# Shaping a minibinder for osmotically inducible protein C

The target is osmotically inducible protein C from Caulobacteraceae, or possibly one domain of it. The site is mostly helical, mixing nonpolar and charged side chains, and includes the target's N-terminus.

Target sequence: MASVHADLGETPYAVAIAAGHHRLTADEPKGLGGADAGASPFGYVLSGLGACSAITLRMYCEHKAWPPVGVHVALTLRIIDGQRVIERVVSFDEGLDEGQVQRLAEVVEKTPVTLALKAGMTINTTIE

Starting binder, 71 residues: ESARQRAARRLRRALDEGGMRAARDAMFDIMFPDEDEEEGSEEEREVASRFAGDAFFVAMNPPEAVRDFLQ

A model of the two together, with the target as the first chain:
């Protein structure tokens, strides 16, 4: 099970994050009263989606014994018709044919984080 | 035996015989079959694909939980 601890002390709004043994910092931009010392919370959501996209596509290439080309994922949050939309652009370094790219387009739509974000998740909260 | 049960049995067999790498390969095969590998009704294939996607989600967080999920 993935586990993360996020701790905000008395200083707005730097958050120390422990994801296993990895250390990250989140914050807010100065215009919102933060220190811009790390990615914004939604910046981390997009980062998780981007990482999952790239990793899953590489794993699929390994599964098919396809060339391990570089995978590039660009993500932008937008508002379209009053709804939050994530625009995702995926590109590959050279080495794949059109059929391989078409299959990877199918794979990227079904990555674990993609499916979780499309479906939404139940959040159970306890205050101790 | 339901489509979900058949997918679970296929993934457990792959895990037992070839470890997590074989299980991951089987998850991809269920989710993304080649055209000549499609079996069952569209509804049955969707159930199997969703289950394999959930197993893959479990495998990435962390992989040790996959066996329990496949029970």

Every structure and every effect on binding described here is predicted by computation, not measured.

At the start, the binder's second helix and the following loop lie against target M59, Y60, H63 and V107. Its third helix reaches target T56, P112 and the N-terminus. Each variant mutates the baseline, meaning the best binder so far.

## 1. What does D25->N do in the second helix?

The variant is about level with the baseline by the score, so the mutation is not kept. Asparagine resembles aspartate in size but has no charge, and both rest against target H63 and hydrogen-bond to it. That contact apparently does not require a negative charge.

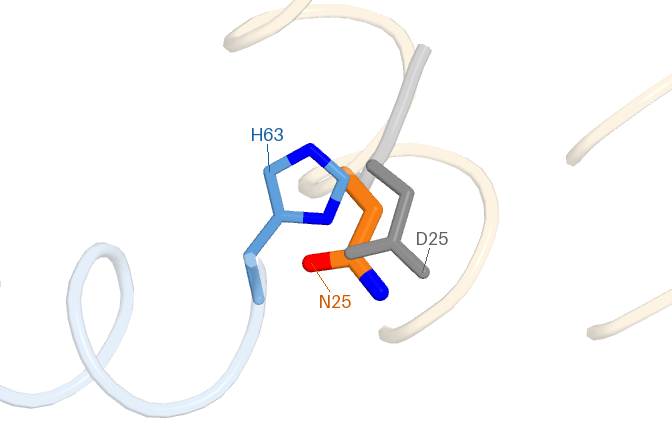
D25->N beside target H63, with the old side chain in gray, the new one in orange and the target residue in blue. In every panel, a dashed line is a polar contact in that particular model; the text follows the consensus of the predictions, so the two can differ.

## 2. Does E37->D matter in the loop after that helix?

By the score it makes little difference, and the baseline stays. The mutation shortens the side chain by one carbon while keeping its charge. Neither version holds a lasting contact with the target, which probably explains the indifference.

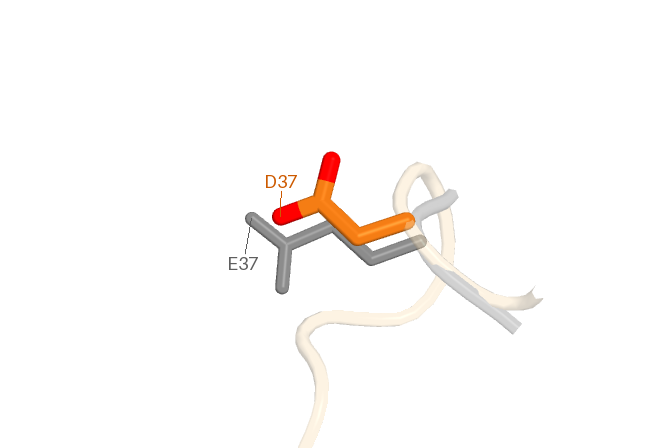
E37->D, with no target residue near enough to be drawn.

## 3. How does F28->L/D34->I fare?

This variant is inferior by the score and is dropped. In the baseline, binder F28 extends from the second helix onto target M59, Y60 and H63, while D34 in the binder's loop forms a salt bridge with target K64. With both the ring and the charge gone, the binder cannot be placed reliably. Either loss, or both, could be responsible.

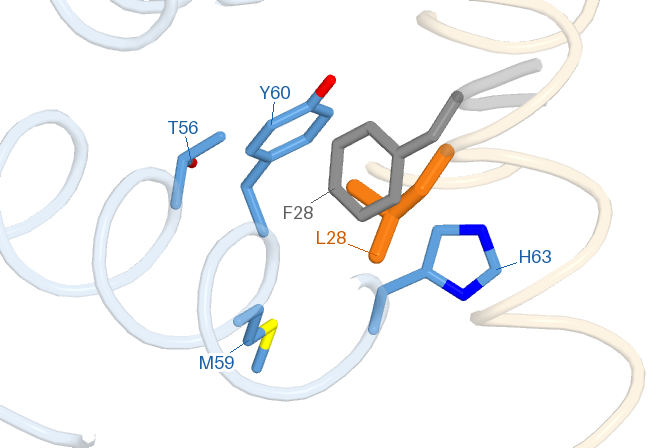
F28->L with target T56, M59, Y60 and H63.

## 4. What follows from N61->M at the end of the third helix?

The score is essentially unchanged, and so N61 stays. The asparagine shares a backbone hydrogen bond with target M1 and leans on target A2, whereas methionine only grazes M1. New contacts, from binder M31 to target K110 and binder M60 to target M59, may make up the difference.

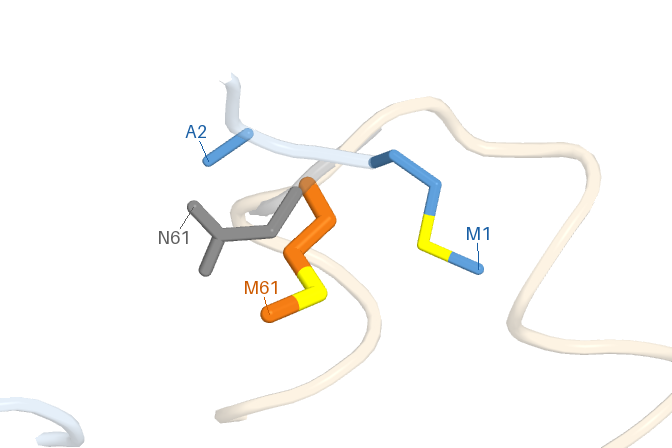
N61->M near target M1 and A2.

## 5. And M60->I, one position earlier?

It roughly ties with the baseline by the score and is not adopted. The binder's flexible methionine lies against target P112, while the shorter, branched isoleucine merely brushes target M1 and A2. This particular contact with P112 seems dispensable, or is offset by small adjustments elsewhere.

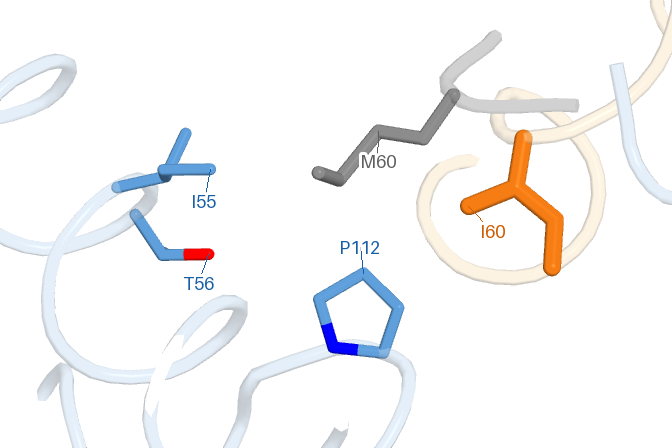
M60->I with target I55, T56 and P112.

## 6. What happens with D25->S/F32->L?

The pair is neither superior nor inferior by the score, and the starting design remains the baseline. Serine preserves the hydrogen bond to target H63. In the binder's loop, leucine covers target Y60, V107 and K110 as phenylalanine does, and keeps the backbone hydrogen bond to target R103. At least in this pairing, a nonpolar side chain without a ring appears sufficient at position 32.

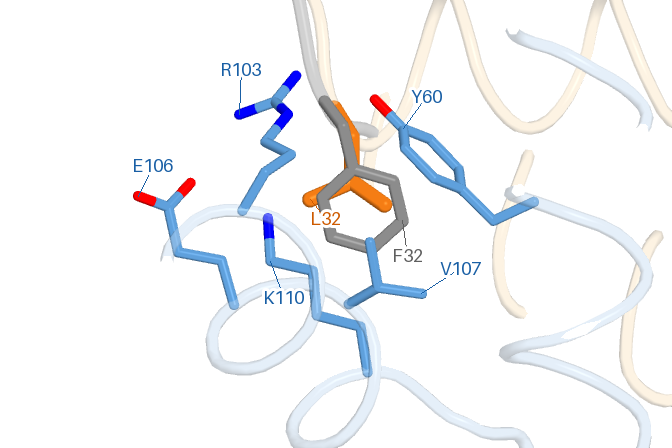
F32->L among target Y60, R103, E106, V107 and K110.

## 7. Where does F28->Q/N61->V leave the design?

It leaves it inferior by the score, and neither mutation is kept. Glutamine puts a polar amide where the binder's ring meets target M59, Y60 and H63, and valine brings a branched side chain to the helix end near target M1. No dependable arrangement of the complex emerges. Since position 61 tolerates methionine, suspicion falls on the loss of F28, but this variant cannot separate the two.

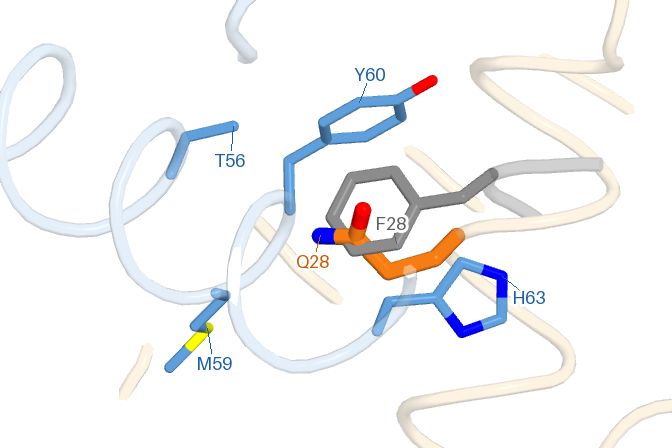
F28->Q with target T56, M59, Y60 and H63.

## 8. What comes of D25->N/S49->D?

The variant is far superior by the score, and both mutations enter the baseline. In the binder's third helix, S49 hardly reaches target K110, but aspartate forms a salt bridge with that lysine. Binder N25 maintains the contacts with target H63.

Because D25->N alone changes little, the gain most likely comes from the new charge pair, though N25 might cooperate. The surroundings shift too: binder M31 now meets target K110, binder F32 adds target E106, and binder F57 moves from target P112 to A116.

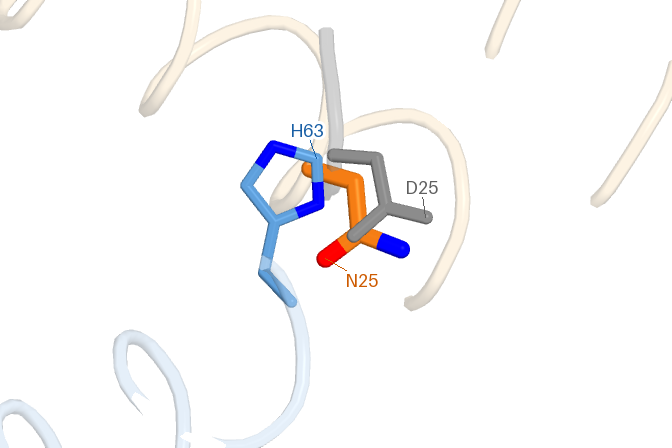
D25->N next to target H63.

## 9. How does the third helix respond to F56->V?

By the score the result is far inferior, so F56 remains. Valine still touches target P112, but binder M60 loses that proline and binder F57 loses target A116. A small side chain branched close to the backbone may fill the space poorly and suit the helix less, unsettling its neighbours.

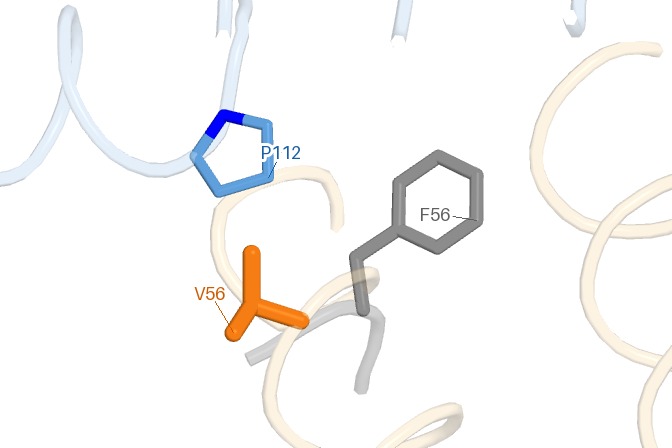
F56->V at target P112, with the old binder laid onto the new pose.

## 10. What does G53->S change in the same helix?

Serine is inferior to glycine by the score and is not kept. Binder G53 skims target L115, and serine adds only a faint contact with target K110. Its hydroxyl may be awkward in a close approach with no hydrogen-bond partner, but the contacts give no clear cause.

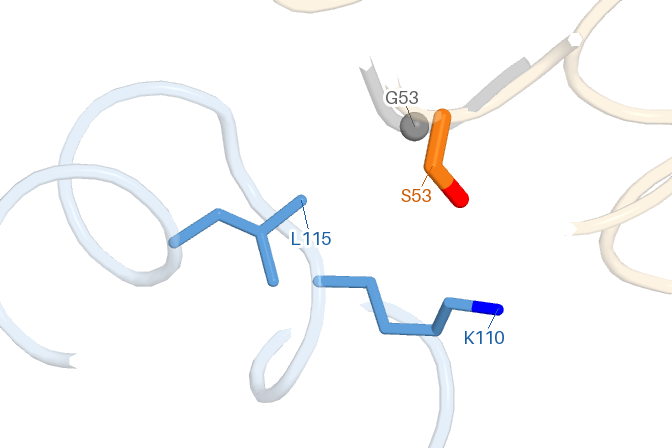
G53->S near target K110 and L115.

## 11. What is the effect of F32->N in the loop?

The variant is far inferior by the score and is set aside. Binder F32 lies among target Y60, R103, E106, V107 and K110, and with asparagine the binder's position becomes uncertain. Three of those target residues are charged, yet their side chains have nonpolar stems. Together with the tyrosine and valine, these plausibly form a surface that a short amide covers badly.

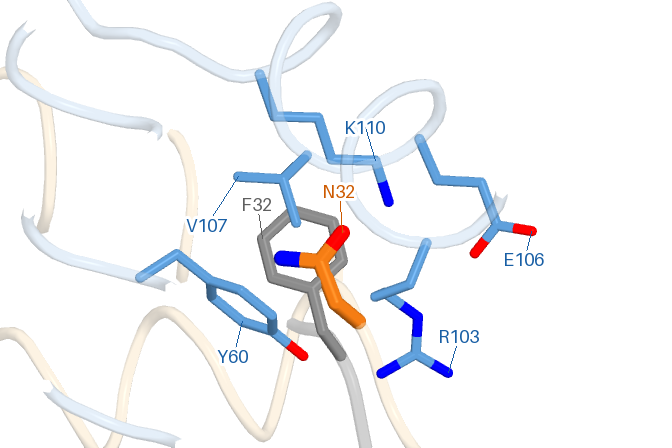
F32->N with target Y60, R103, E106, V107 and K110.

## 12. What does one added hydroxyl, F28->Y, do?

It makes the design far inferior by the score, and phenylalanine stays. In the baseline, the binder's ring nestles among target T56, M59, Y60 and H63. Tyrosine yields no trustworthy placement, which suggests that this pocket lacks either the room or a polar partner for the hydroxyl. Here the effect belongs to position 28 alone.

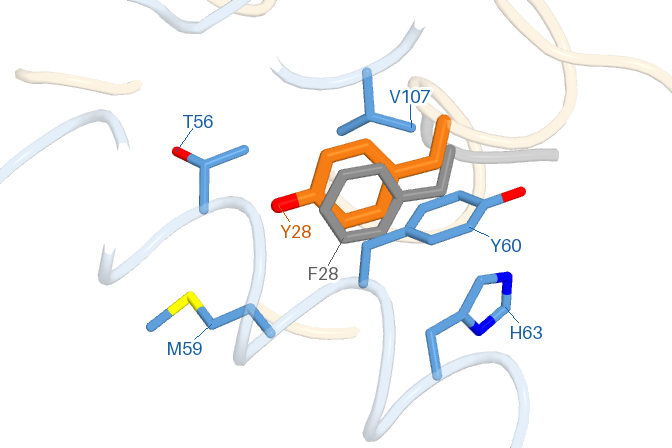
F28->Y among target T56, M59, Y60, H63 and V107.

## 13. How does D29->M, next along the helix, compare?

Methionine is far inferior by the score, so the baseline holds. Binder D29 hydrogen-bonds to target H63, while methionine can only lie against it in this model. Binder F57 also slips off target A116. The likely lesson is that simple contact with the histidine does not replace a polar interaction.

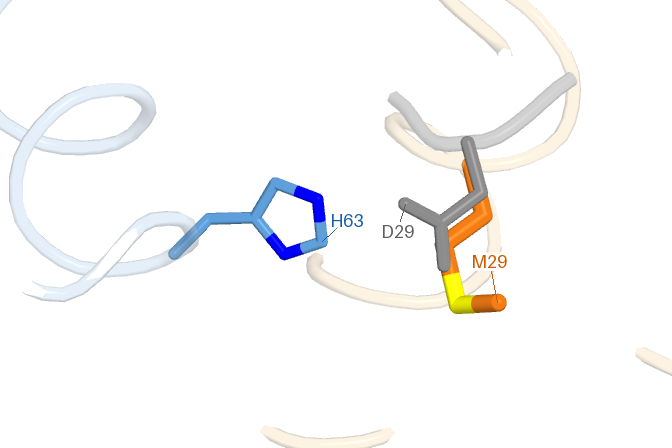
D29->M beside target H63.

## 14. What about N25->S?

The score marks it as inferior, and N25 is retained. Serine still touches and hydrogen-bonds to target H63, while binder F57 switches from target A116 to P112. These contacts do not explain the decline. Serine causes no net change in the earlier pairing with F32->L, so its effect may depend on the rest of the binder.

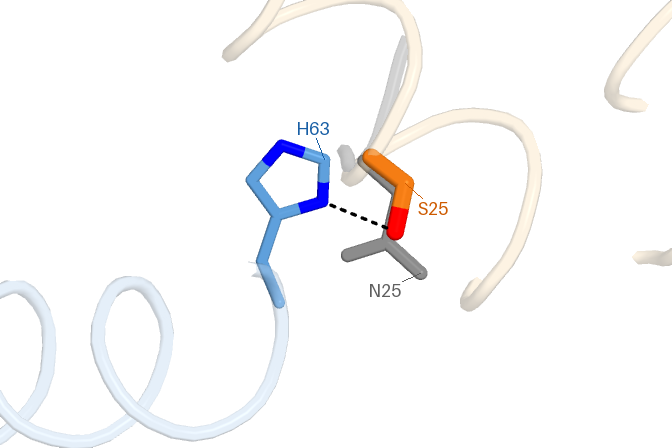
N25->S beside target H63.

## 15. And a larger side chain there, N25->H?

Histidine is also inferior by the score and is not adopted. It keeps both kinds of contact with target H63, although binder F32 loses target E106 and the third helix rearranges some contacts. Every residue tried at position 25 makes the hydrogen bond, so that bond alone cannot account for the differences.

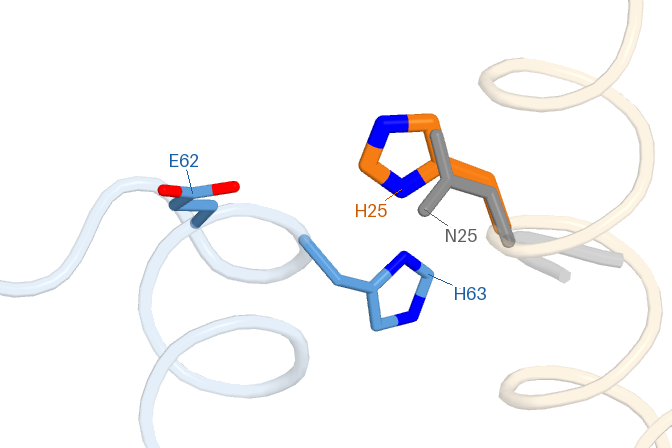
N25->H with target E62 and H63.

## 16. How does F56->N turn out?

This variant is inferior by the score, leaving F56 in place. Asparagine stays against target P112, and gains elsewhere, including a salt bridge from binder R21 to target E62, do not rescue it. Both smaller replacements at position 56 fall short, suggesting that the ring's bulk matters. Valine costs more than asparagine, so being nonpolar is evidently not enough.

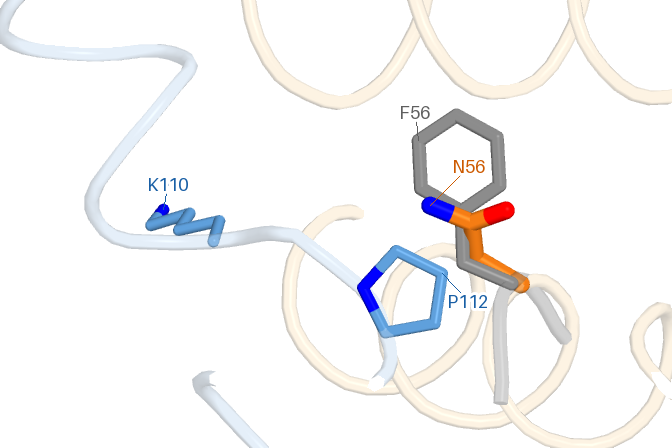
F56->N near target K110 and P112.

## 17. What does P62->D do just beyond the third helix?

Aspartate is superior by the score and joins the baseline. Binder P62 has no persistent target contact by this stage, whereas D62 settles against target M1. Binder D34 also gains a salt bridge with target R103, and binder M60 reaches target M59. Removing proline may free the backbone, and an acid may suit the target's positively charged N-terminus.

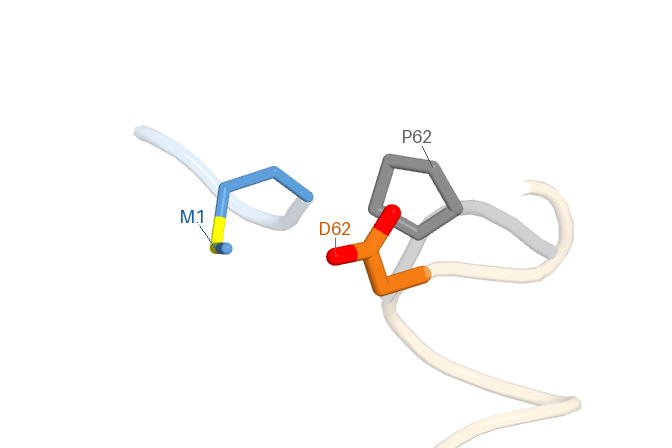
P62->D beside target M1.

## 18. What results from R24->I in the second helix?

The variant is superior by the score and becomes the baseline. Binder R24 rests on target M59, but isoleucine has no stable contact with the target. Instead binder R21, one turn away, lies on M59 and hydrogen-bonds to its backbone. The benefit therefore seems indirect: removing one long, positive side chain may let its neighbour take a better position.

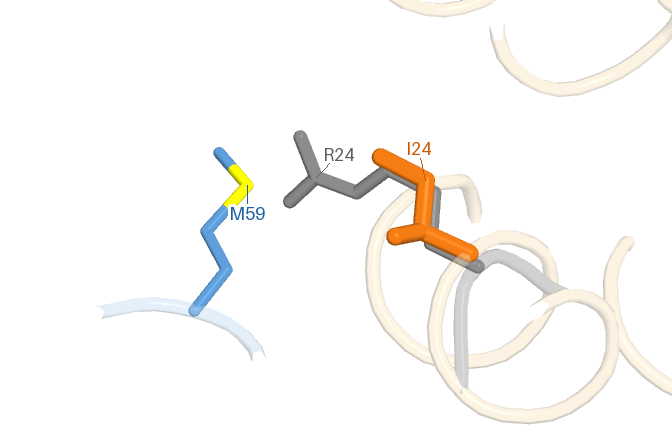
R24->I near target M59.

## 19. How does the loop take F32->Q?

Glutamine is inferior by the score, so F32 stays. The backbone hydrogen bond to target R103 survives, as do contacts with R103 and V107, but those with target Y60, E106 and K110 disappear. Alongside the leucine and asparagine variants, this points to a need for nonpolar bulk. Glutamine's extra carbon may soften the loss relative to asparagine, though their baselines differ.

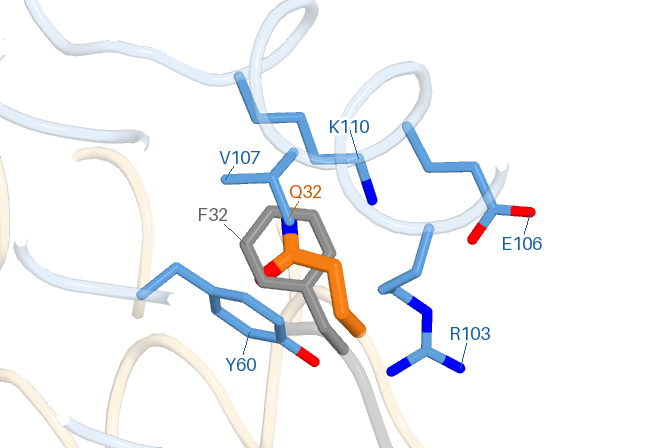
F32->Q among target Y60, R103, E106, V107 and K110.

## The resulting design and what the target asks for

The best design carries R24->I/D25->N/S49->D/P62->D. It is far superior to the start by the score, and its interface is predicted with confidence.

Final sequence: ESARQRAARRLRRALDEGGMRAAINAMFDIMFPDEDEEEGSEEEREVADRFAGDAFFVAMNDPEAVRDFLQ

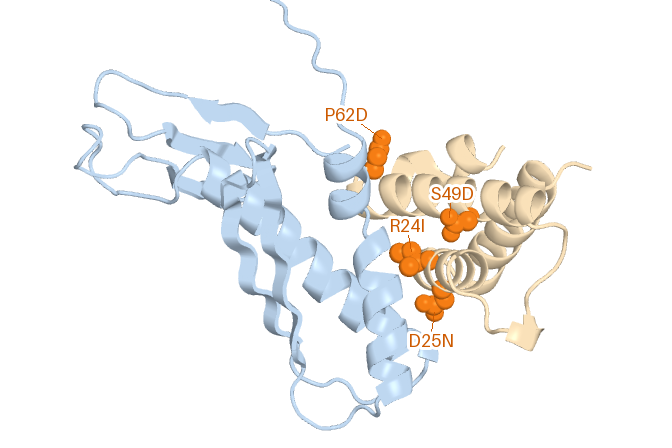
The whole final complex, with the target in pale blue, the binder in pale orange and side chains that differ from the start as orange spheres.

The predictions favor a nonpolar core built on three binder positions. Phenylalanine at 28 fits against target T56, M59, Y60 and H63. Phenylalanine at 32, or perhaps leucine, covers target Y60, V107 and the nearby charged side chains. Phenylalanine at 56 sits on target P112.

Around that core, they favor aspartate at binder position 49 for target K110, aspartate at 29 and asparagine at 25 for target H63, and aspartate at 62 by target M1. Isoleucine is preferred to arginine at binder position 24, apparently leaving target M59 to binder R21.

Binder positions 37, 60 and 61 each tolerate the single mutation tried. The predictions argue against a hydroxyl on the ring at 28, methionine at 29, polar amides at 32, serine in place of glycine at 53, and smaller side chains at 56.